# Head-to-tail stopper and a nanobody: predict the effect of each mutation

The target is the head-to-tail stopper protein.

Target sequence: MNAVVRKARKKPVDIEFMVWPGGAASATPVINWVLEMGGTARWREADATLPELITIDTLEGTMQASPGDVIIRGVEGEFYPCKPGIFRKTYDILEED

Starting nanobody (VHH), numbered straight along the chain: QVQLQESGGGLVQAGGSLRLSCAASGSIDSSDIVTWYRQAPGKQREWVATMFSRRILVYASSVEGRFTLSRDNAKNTVYLQMNSLKPEDTAVYYCNLVSKDGTYWGQGTQVTVSS

Structure prediction before any mutation:
Amino acid sequence: MNAVVRKARKKPVDIEFMVWPGGAASATPVINWVLEMGGTARWREADATLPELITIDTLEGTMQASPGDVIIRGVEGEFYPCKPGIFRKTYDILEED
Amino acid sequence: QVQLQESGGGLVQAGGSLRLSCAASGSIDSSDIVTWYRQAPGKQREWVATMFSRRILVYASSVEGRFTLSRDNAKNTVYLQMNSLKPEDTAVYYCNLVSKDGTYWGQGTQVTVSS
Repeated sequence: MNAVVRKARKKPVDIEFMVWPGGAASATPVINWVLEMGGTARWREADATLPELITIDTLEGTMQASPGDVIIRGVEGEFYPCKPGIFRKTYDILEED
Repeated sequence: QVQLQESGGGLVQAGGSLRLSCAASGSIDSSDIVTWYRQAPGKQREWVATMFSRRILVYASSVEGRFTLSRDNAKNTVYLQMNSLKPEDTAVYYCNLVSKDGTYWGQGTQVTVSS
């Protein structure tokens, strides 16, 4: 059977997120959140050539978040970074009121 | 097509205040994300602040407590109130809007803070 393009629609599920504004102090609660949920994340300070980052270890490899990025906890408890632009296009923010 | 127009930049002495405006040619949806960036000469563009929603406003650590985002839906405008300005805030400030239809940038407005 040959490979064929097929269509599916993602089931709607709620996720959790934090926004990292940059800086070591603000990275601490993000790292703690990831750690409390069984993941691994690290803050890397800027150097002469590279800006600061948070790195997040996943089963598929290490991912990186920049200042202003969204850190998402997915439906399987996996953590991954998301650019604000992609976040706008793929998620609705749930109001708490 | 949305067009963005920044305004409110200028020359100000350290300790002063400016309010930047980002006016959109059409309605800004409550789900649209508005971000301010800045770029000083010879430096990489720096994230300043993001309005994810009316309730979720996030600021870079270098400006937190001094800069404030707000919006006026009737004018389709997002504001960046900049208080306690420092010479290191000198830059061109850019507004970015992400809507369901695309990503839009303004042309930038110059902010110069003298000592």

Every structure and every outcome below is a structure prediction model's opinion of the interface; none is a laboratory measurement.

## R55E

The first parent sequence is the starting nanobody. Its R55, in CDR2, forms a salt bridge with target D97, close to the acidic residues E95 and E96. What happens when this arginine becomes glutamate?

Result: R55E is expected to reduce affinity, so the parent sequence stays. The model no longer places E55 reliably against the target. A likely reason is charge: the mutation swaps an attractive partner for D97 for a side chain that acidic residues would repel.

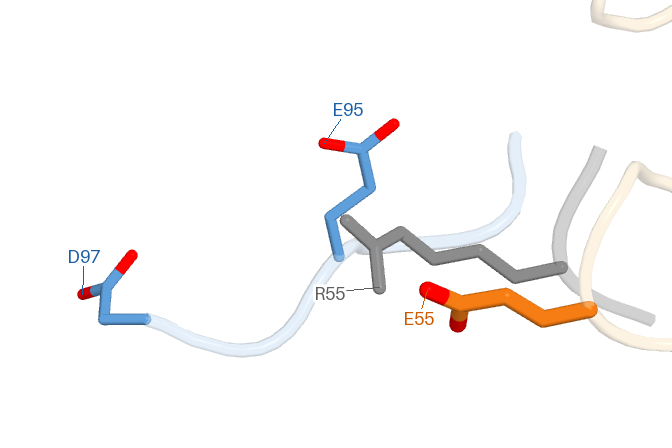
Close-up of R55E, with the old side chain in gray, the new one in orange and target residues E95 and D97 in blue. Here and below, any dashes link polar atoms that lie close in one sampled model; the discussion ignores those that don't recur across predictions.

## I56L

I56 of the binder, also in CDR2, rests against target F17 and I93. Leucine has the same number of carbons, branched differently. Does I56L help or hurt?

Result: This mutation is expected to enhance affinity, and the variant becomes the new parent sequence. L56 still packs against F17 but no longer against I93. The contact count therefore doesn't explain the gain; a better fit of leucine's shape against F17 is only a possibility.

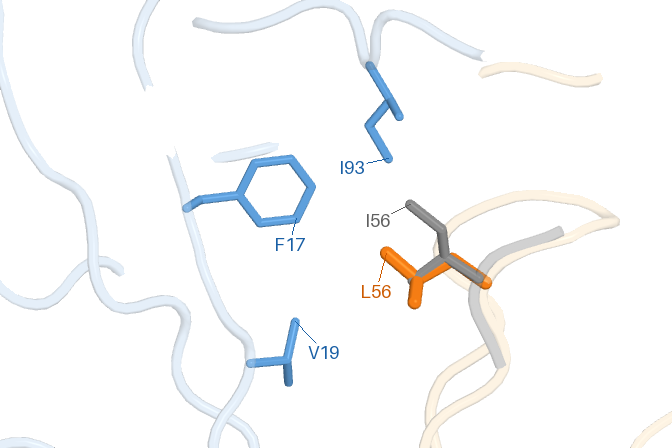
Close-up of I56L, with target residues F17, V19 and I93.

## F52Y

Binder F52, in CDR2, sits among target V19, V70, P84 and F87, a largely hydrophobic site. Tyrosine keeps the aromatic ring and adds a hydroxyl. How does F52Y fare?

Result: A large loss is predicted: F52Y is expected to reduce affinity strongly, and the parent sequence is kept. The model finds no dependable placement for Y52 here, so there are no contacts from which to read a cause.

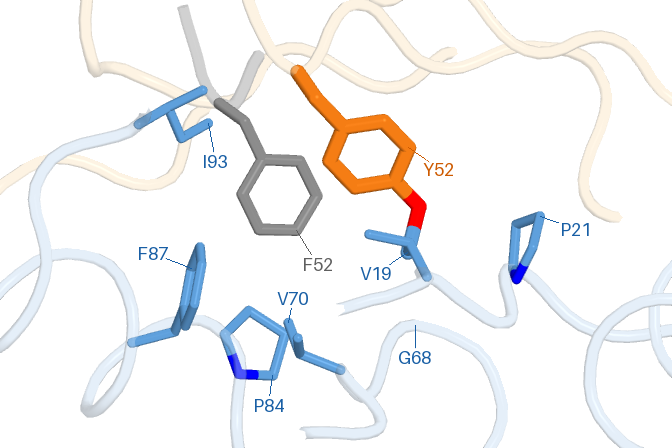
Close-up of F52Y, with target residues V19, P21, G68, V70, P84, F87 and I93.

## S31T/D32E/L56R

Three mutations now come together. In CDR1, S31 hydrogen-bonds to target R88 through its own backbone, and D32 forms a salt bridge with the same arginine. In CDR2, L56 packs against F17. What does the combination do?

Result: The variant is expected to reduce affinity by a wide margin, and the parent sequence is unchanged. None of the three new residues is placed with any certainty. Putting a charged arginine beside hydrophobic F17 may contribute, but the combination can't show which mutation matters most.

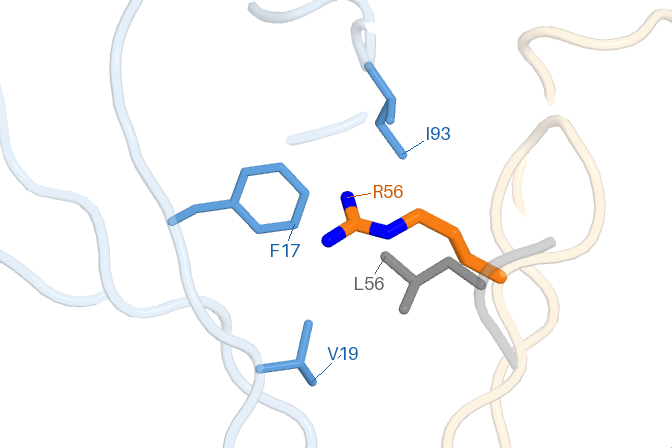
Close-up of L56R, laid onto the earlier design's pose, with target residues F17, V19 and I93.

## V98D

In CDR3, binder V98 packs against target G85, R88 and K89, and its backbone hydrogen-bonds to R88. Is an acidic side chain better or worse here than a hydrophobic one?

Result: V98D is expected to enhance affinity greatly and is carried forward as the new parent sequence. The D98 side chain hydrogen-bonds to the backbone of G85 and packs against that glycine. Elsewhere, S31 now packs on R88, and the Q44 side chain hydrogen-bonds to the backbone of T49. The likely reason is that a negative charge suits the neighborhood of basic R88 and K89 better than valine does.

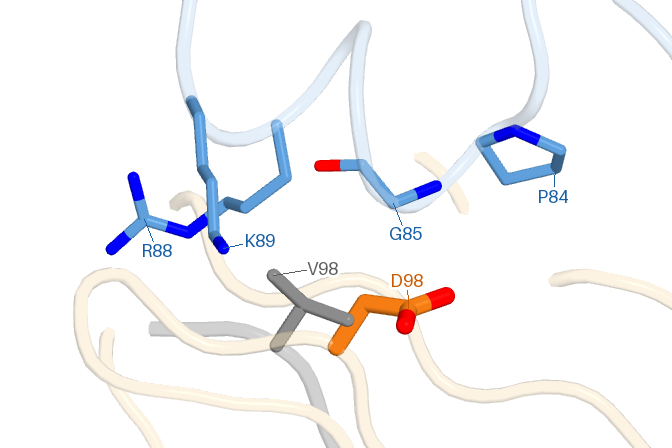
Close-up of V98D, with target residues P84, G85, R88 and K89.

## F52Y/S53T/S99T

F52Y returns, now in the D98 parent and with two companions. F52 still packs on V19, V70, P84 and F87. S53 in CDR2 makes only slight contact with I93 and E95, as S99 in CDR3 does with R88 and K89. Do the three mutations together improve matters?

Result: The variant is expected to reduce affinity, so the parent sequence stands. Yet Y52 keeps all of F52's contacts and its side chain adds a hydrogen bond to the backbone of G68, while T53 packs on I93 and E96 and hydrogen-bonds to E96. T99 changes little. These contacts don't explain the loss, nor do they assign it to one mutation.

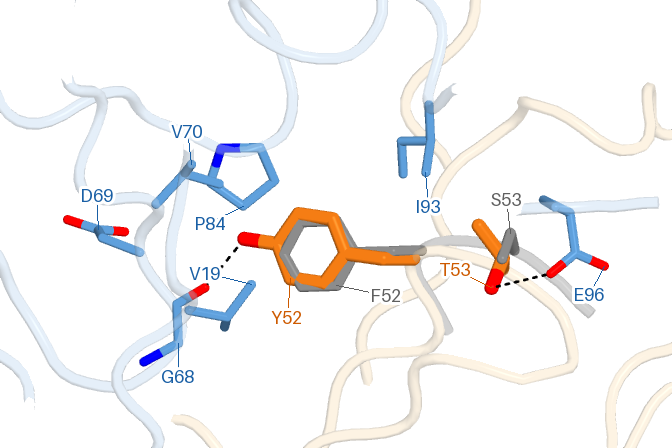
Close-up of F52Y and S53T, with target residues V19, G68, D69, V70, P84, I93 and E96.

## D98E

D98 of the binder hydrogen-bonds to the backbone of target G85 and packs against it. Glutamate carries the same charge on a side chain one carbon longer. Does the extra length matter?

Result: D98E is expected to leave affinity about the same, and the parent sequence is retained. E98 still packs on G85 but loses the hydrogen bond. The shared negative charge near R88 and K89 may be what counts most here.

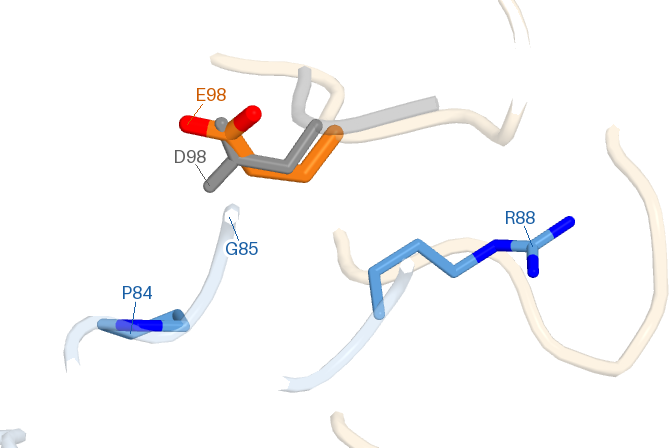
Close-up of D98E, with target residues P84, G85 and R88.

## D32S

Binder D32, in CDR1, forms a salt bridge with target R88. Serine is smaller and uncharged. Can it stand in?

Result: No; D32S is expected to reduce affinity sharply, and the parent sequence remains. S32 has only marginal contact with R88. The packing of S31 on R88 and the side-chain hydrogen bonds of Q44 and D98 also disappear, although the backbone of D98 gains a hydrogen bond to R88. Losing the charge that pairs with R88 is the probable cause.

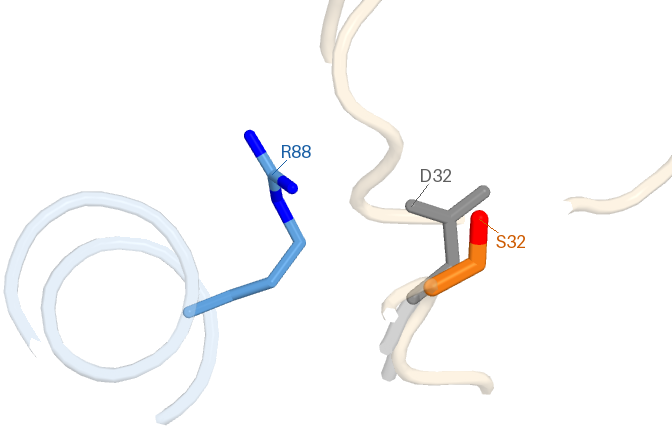
Close-up of D32S, with target residue R88.

## S99T

S99, in CDR3, lightly touches target R88 and K89. Threonine adds one methyl group. On its own, what does S99T do?

Result: Affinity is expected to stay about the same, and the parent sequence is not replaced. T99 has the same slight contacts as S99, which fits so small a change at the margin of the interface.

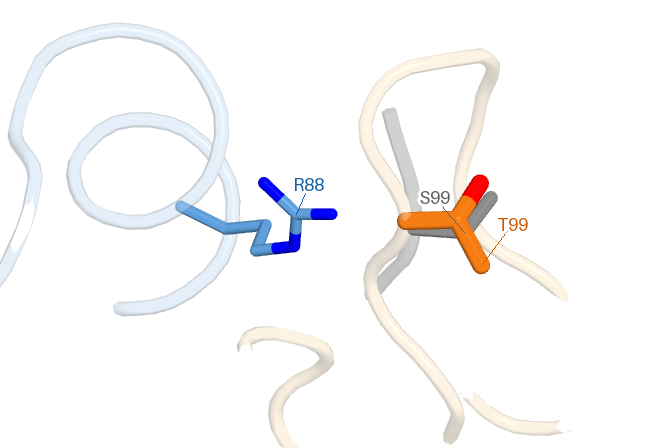
Close-up of S99T, with target residue R88.

## S53E

Binder S53, in CDR2, has slight contact with target I93 and E95. Glutamate is longer and could reach further, but it brings a negative charge. Which effect prevails?

Result: S53E is expected to reduce affinity severely, leaving the parent sequence in place. E53 does gain contacts: it packs on D92 and I93, and its side chain hydrogen-bonds to the backbone of I93. R54 also reaches I93. But E53 lies near D92, which has the same charge, and repulsion there plausibly outweighs the gains. The D98 hydrogen bond to G85 is lost too.

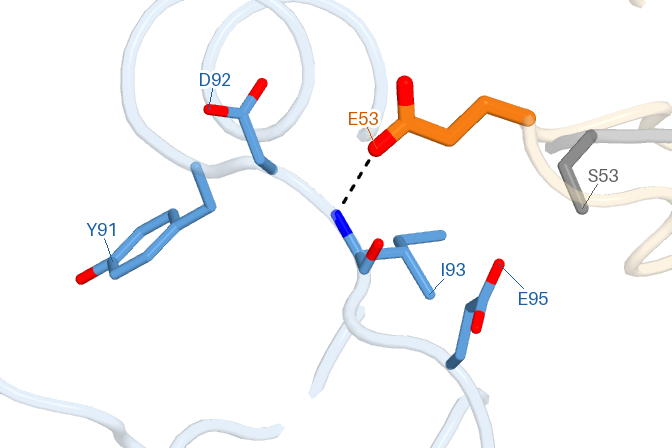
Close-up of S53E, with target residues Y91, D92, I93 and E95.

## L56H

L56, in CDR2, packs against target F17. Histidine can also lie against a phenylalanine, but it is more polar. Is it an acceptable substitute?

Result: L56H is expected to reduce affinity by a large amount, so the parent sequence keeps its leucine. H56 still packs on F17, so touching that residue is not enough. A more polar side chain probably suits this hydrophobic contact less well. Q44 also loses its hydrogen bond to the backbone of T49.

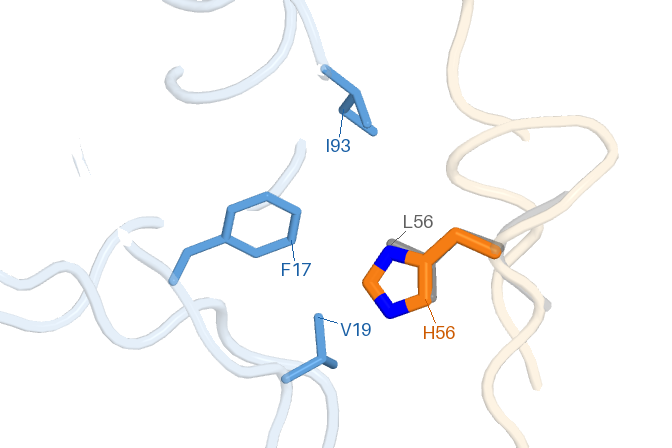
Close-up of L56H, with target residues F17, V19 and I93.

## F52A

F52 of the binder packs against target V19, V70, P84 and F87. Alanine stays hydrophobic but removes the ring. How much does the ring matter?

Result: A great deal, by this prediction: F52A is expected to reduce affinity strongly, and the parent sequence is kept. The model can't place A52 reliably. Alanine is probably too small to fill the space the ring occupied.

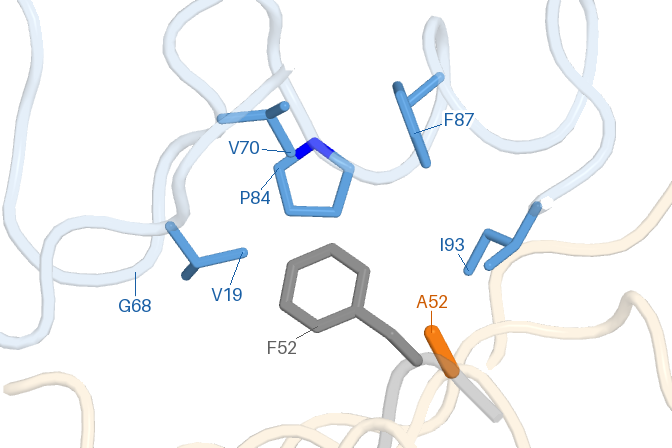
Close-up of F52A, laid onto the earlier design's pose, with target residues V19, G68, V70, P84, F87 and I93.

## D32E

This mutation keeps the negative charge of D32, which forms the salt bridge with target R88, but lengthens the side chain by one carbon. Is charge alone sufficient?

Result: It appears not. D32E is expected to reduce affinity greatly, and the parent sequence is unaltered. E32 hardly meets R88. S31 now hydrogen-bonds to R88 but no longer packs on it, and D98 loses its hydrogen bond to G85. The added length probably spoils the fit with R88.

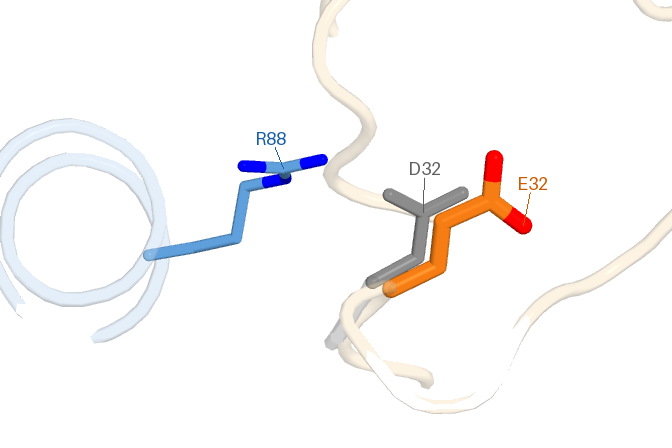
Close-up of D32E, with target residue R88.

## V58M

Binder V58, in CDR2, packs on target V19 and P21. Methionine is also hydrophobic, but longer and more flexible. Does the additional reach pay off?

Result: V58M is expected to reduce affinity, and the parent sequence holds. M58 packs on the same two residues, and D98 gains packing on R88, so the contacts don't account for the loss. Compact valine may simply fit better.

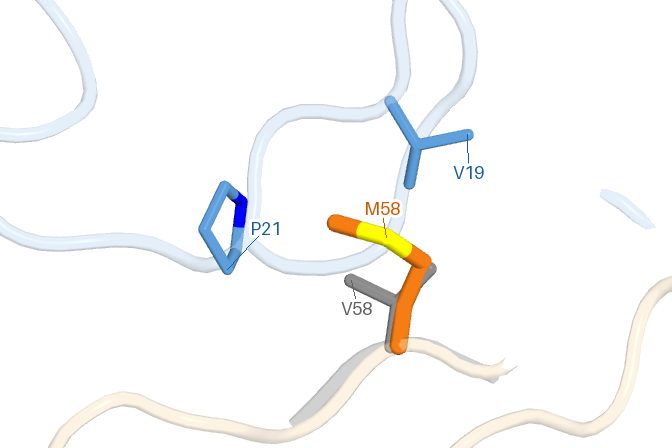
Close-up of V58M, with target residues V19 and P21.

## D29Y/L56M/K100Q

In CDR1, binder D29 lightly touches target R88. L56 in CDR2 packs on F17, and K100 in CDR3 grazes R88 and K89. What is the combined effect of changing all three?

Result: The variant is expected to reduce affinity markedly, and the parent sequence remains. M56 packs on both F17 and V19, but Y29 has no lasting contact with the target and Q100 only brushes R88. S31 packing on R88 and the D98 hydrogen bond to G85 are lost. Removing an acidic residue near R88 could contribute, but the mutations are not separated.

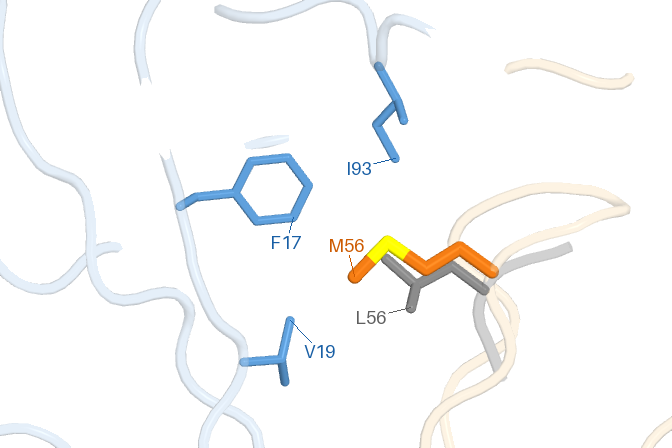
Close-up of L56M, with target residues F17, V19 and I93.

## S31R/F52Y/G102D

Binder S31 packs on target R88 and hydrogen-bonds to it through its backbone. F52 packs on V19, V70, P84 and F87, while G102, in CDR3, has no stable contact with the target. What do these three mutations do together?

Result: The combination is expected to enhance affinity and becomes the new parent sequence. R31 keeps both contacts with R88. Y52 keeps the hydrophobic contacts and its side chain adds a hydrogen bond to the backbone of G68. D102 comes only marginally near K89, where its charge is at least favorable. Which mutation brings the gain is unresolved.

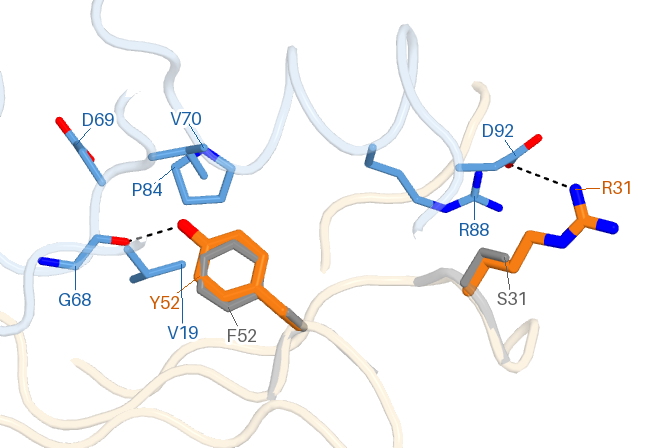
Close-up of F52Y and S31R, with target residues V19, G68, D69, V70, P84, R88 and D92.

## S53D

S53, in CDR2, now has slight contact with target I93 alone. Aspartate is a shorter acid than glutamate. Does it do any good here?

Result: S53D is expected to reduce affinity, so the parent sequence stays as it is. D53 packs on I93, but the added negative charge lies in an acidic neighborhood that includes D92, E95 and E96, a likely source of repulsion.

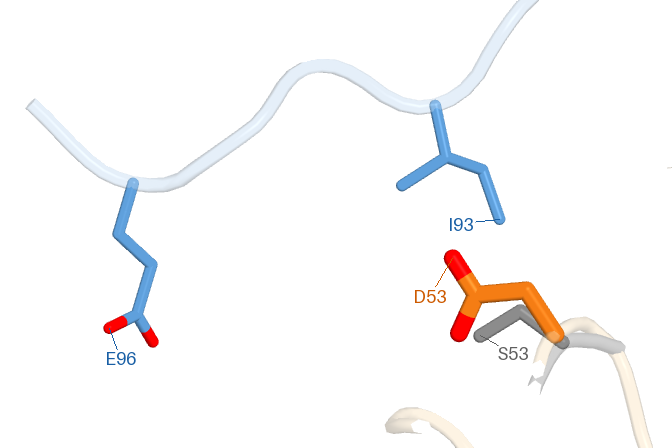
Close-up of S53D, with target residues I93 and E96.

## Y52R

Binder Y52 packs on target V19, V70, P84 and F87, and its side chain hydrogen-bonds to the backbone of G68. Can a long, positively charged side chain replace it?

Result: Y52R is expected to reduce affinity drastically, and the parent sequence is retained. The model has no trustworthy position for R52. A charged group is probably poorly suited to such a hydrophobic site.

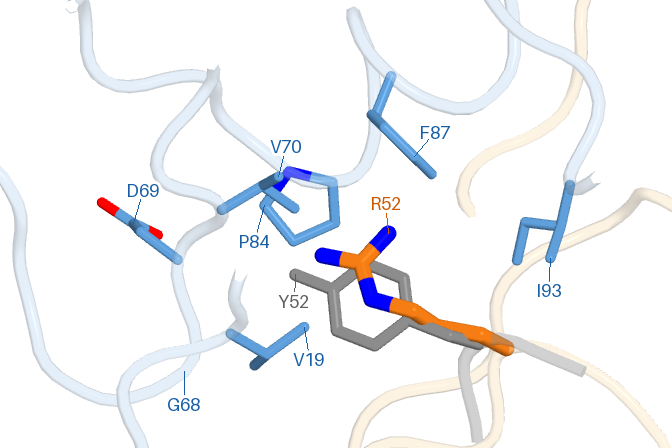
Close-up of Y52R, laid onto the earlier design's pose, with target residues V19, G68, D69, V70, P84, F87 and I93.

## The final design

The best design is the S31R/F52Y/G102D variant, which also carries I56L and V98D. It is expected to bind far more strongly than the starting nanobody, and the model is confident of its interface.

Final sequence: QVQLQESGGGLVQAGGSLRLSCAASGSIDSRDIVTWYRQAPGKQREWVATMYSRRLLVYASSVEGRFTLSRDNAKNTVYLQMNSLKPEDTAVYYCNLDSKDDTYWGQGTQVTVSS

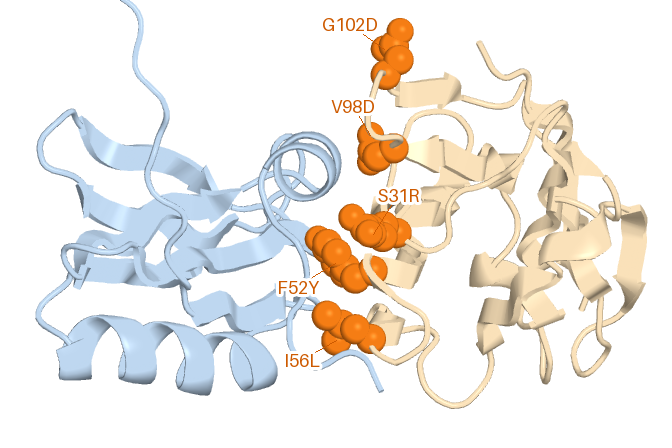
The whole final complex, with the target in pale blue, the binder in pale orange and the side chains that differ from the start as orange spheres.

## What this target wants from a binder

The predictions favor matching charge to each side of the site. Around target R88 and K89, they favor acids: aspartate specifically at position 32, since both serine and glutamate are predicted to cost much affinity, and either aspartate or glutamate at 98. In the final model D29 also forms a salt bridge with R88.

Near the target's acidic tail, the predictions favor R55 over glutamate and disfavor either acid at 53. Small, neutral serine is the safer choice there; threonine appears only within a losing combination.

The hydrophobic center calls for a large aromatic residue at 52, where alanine and arginine both fail in the model. Tyrosine's record is mixed: it loses alone in an early parent and in one combination, but belongs to a winning one. At 56, leucine is favored over isoleucine and histidine, while arginine and methionine were tried only in losing combinations. Valine is favored over methionine at 58. I33 and W47 also contact the target, but neither was varied.

At the margin, position 99 accepts serine or threonine about equally. The separate effects of S31R and G102D remain unknown.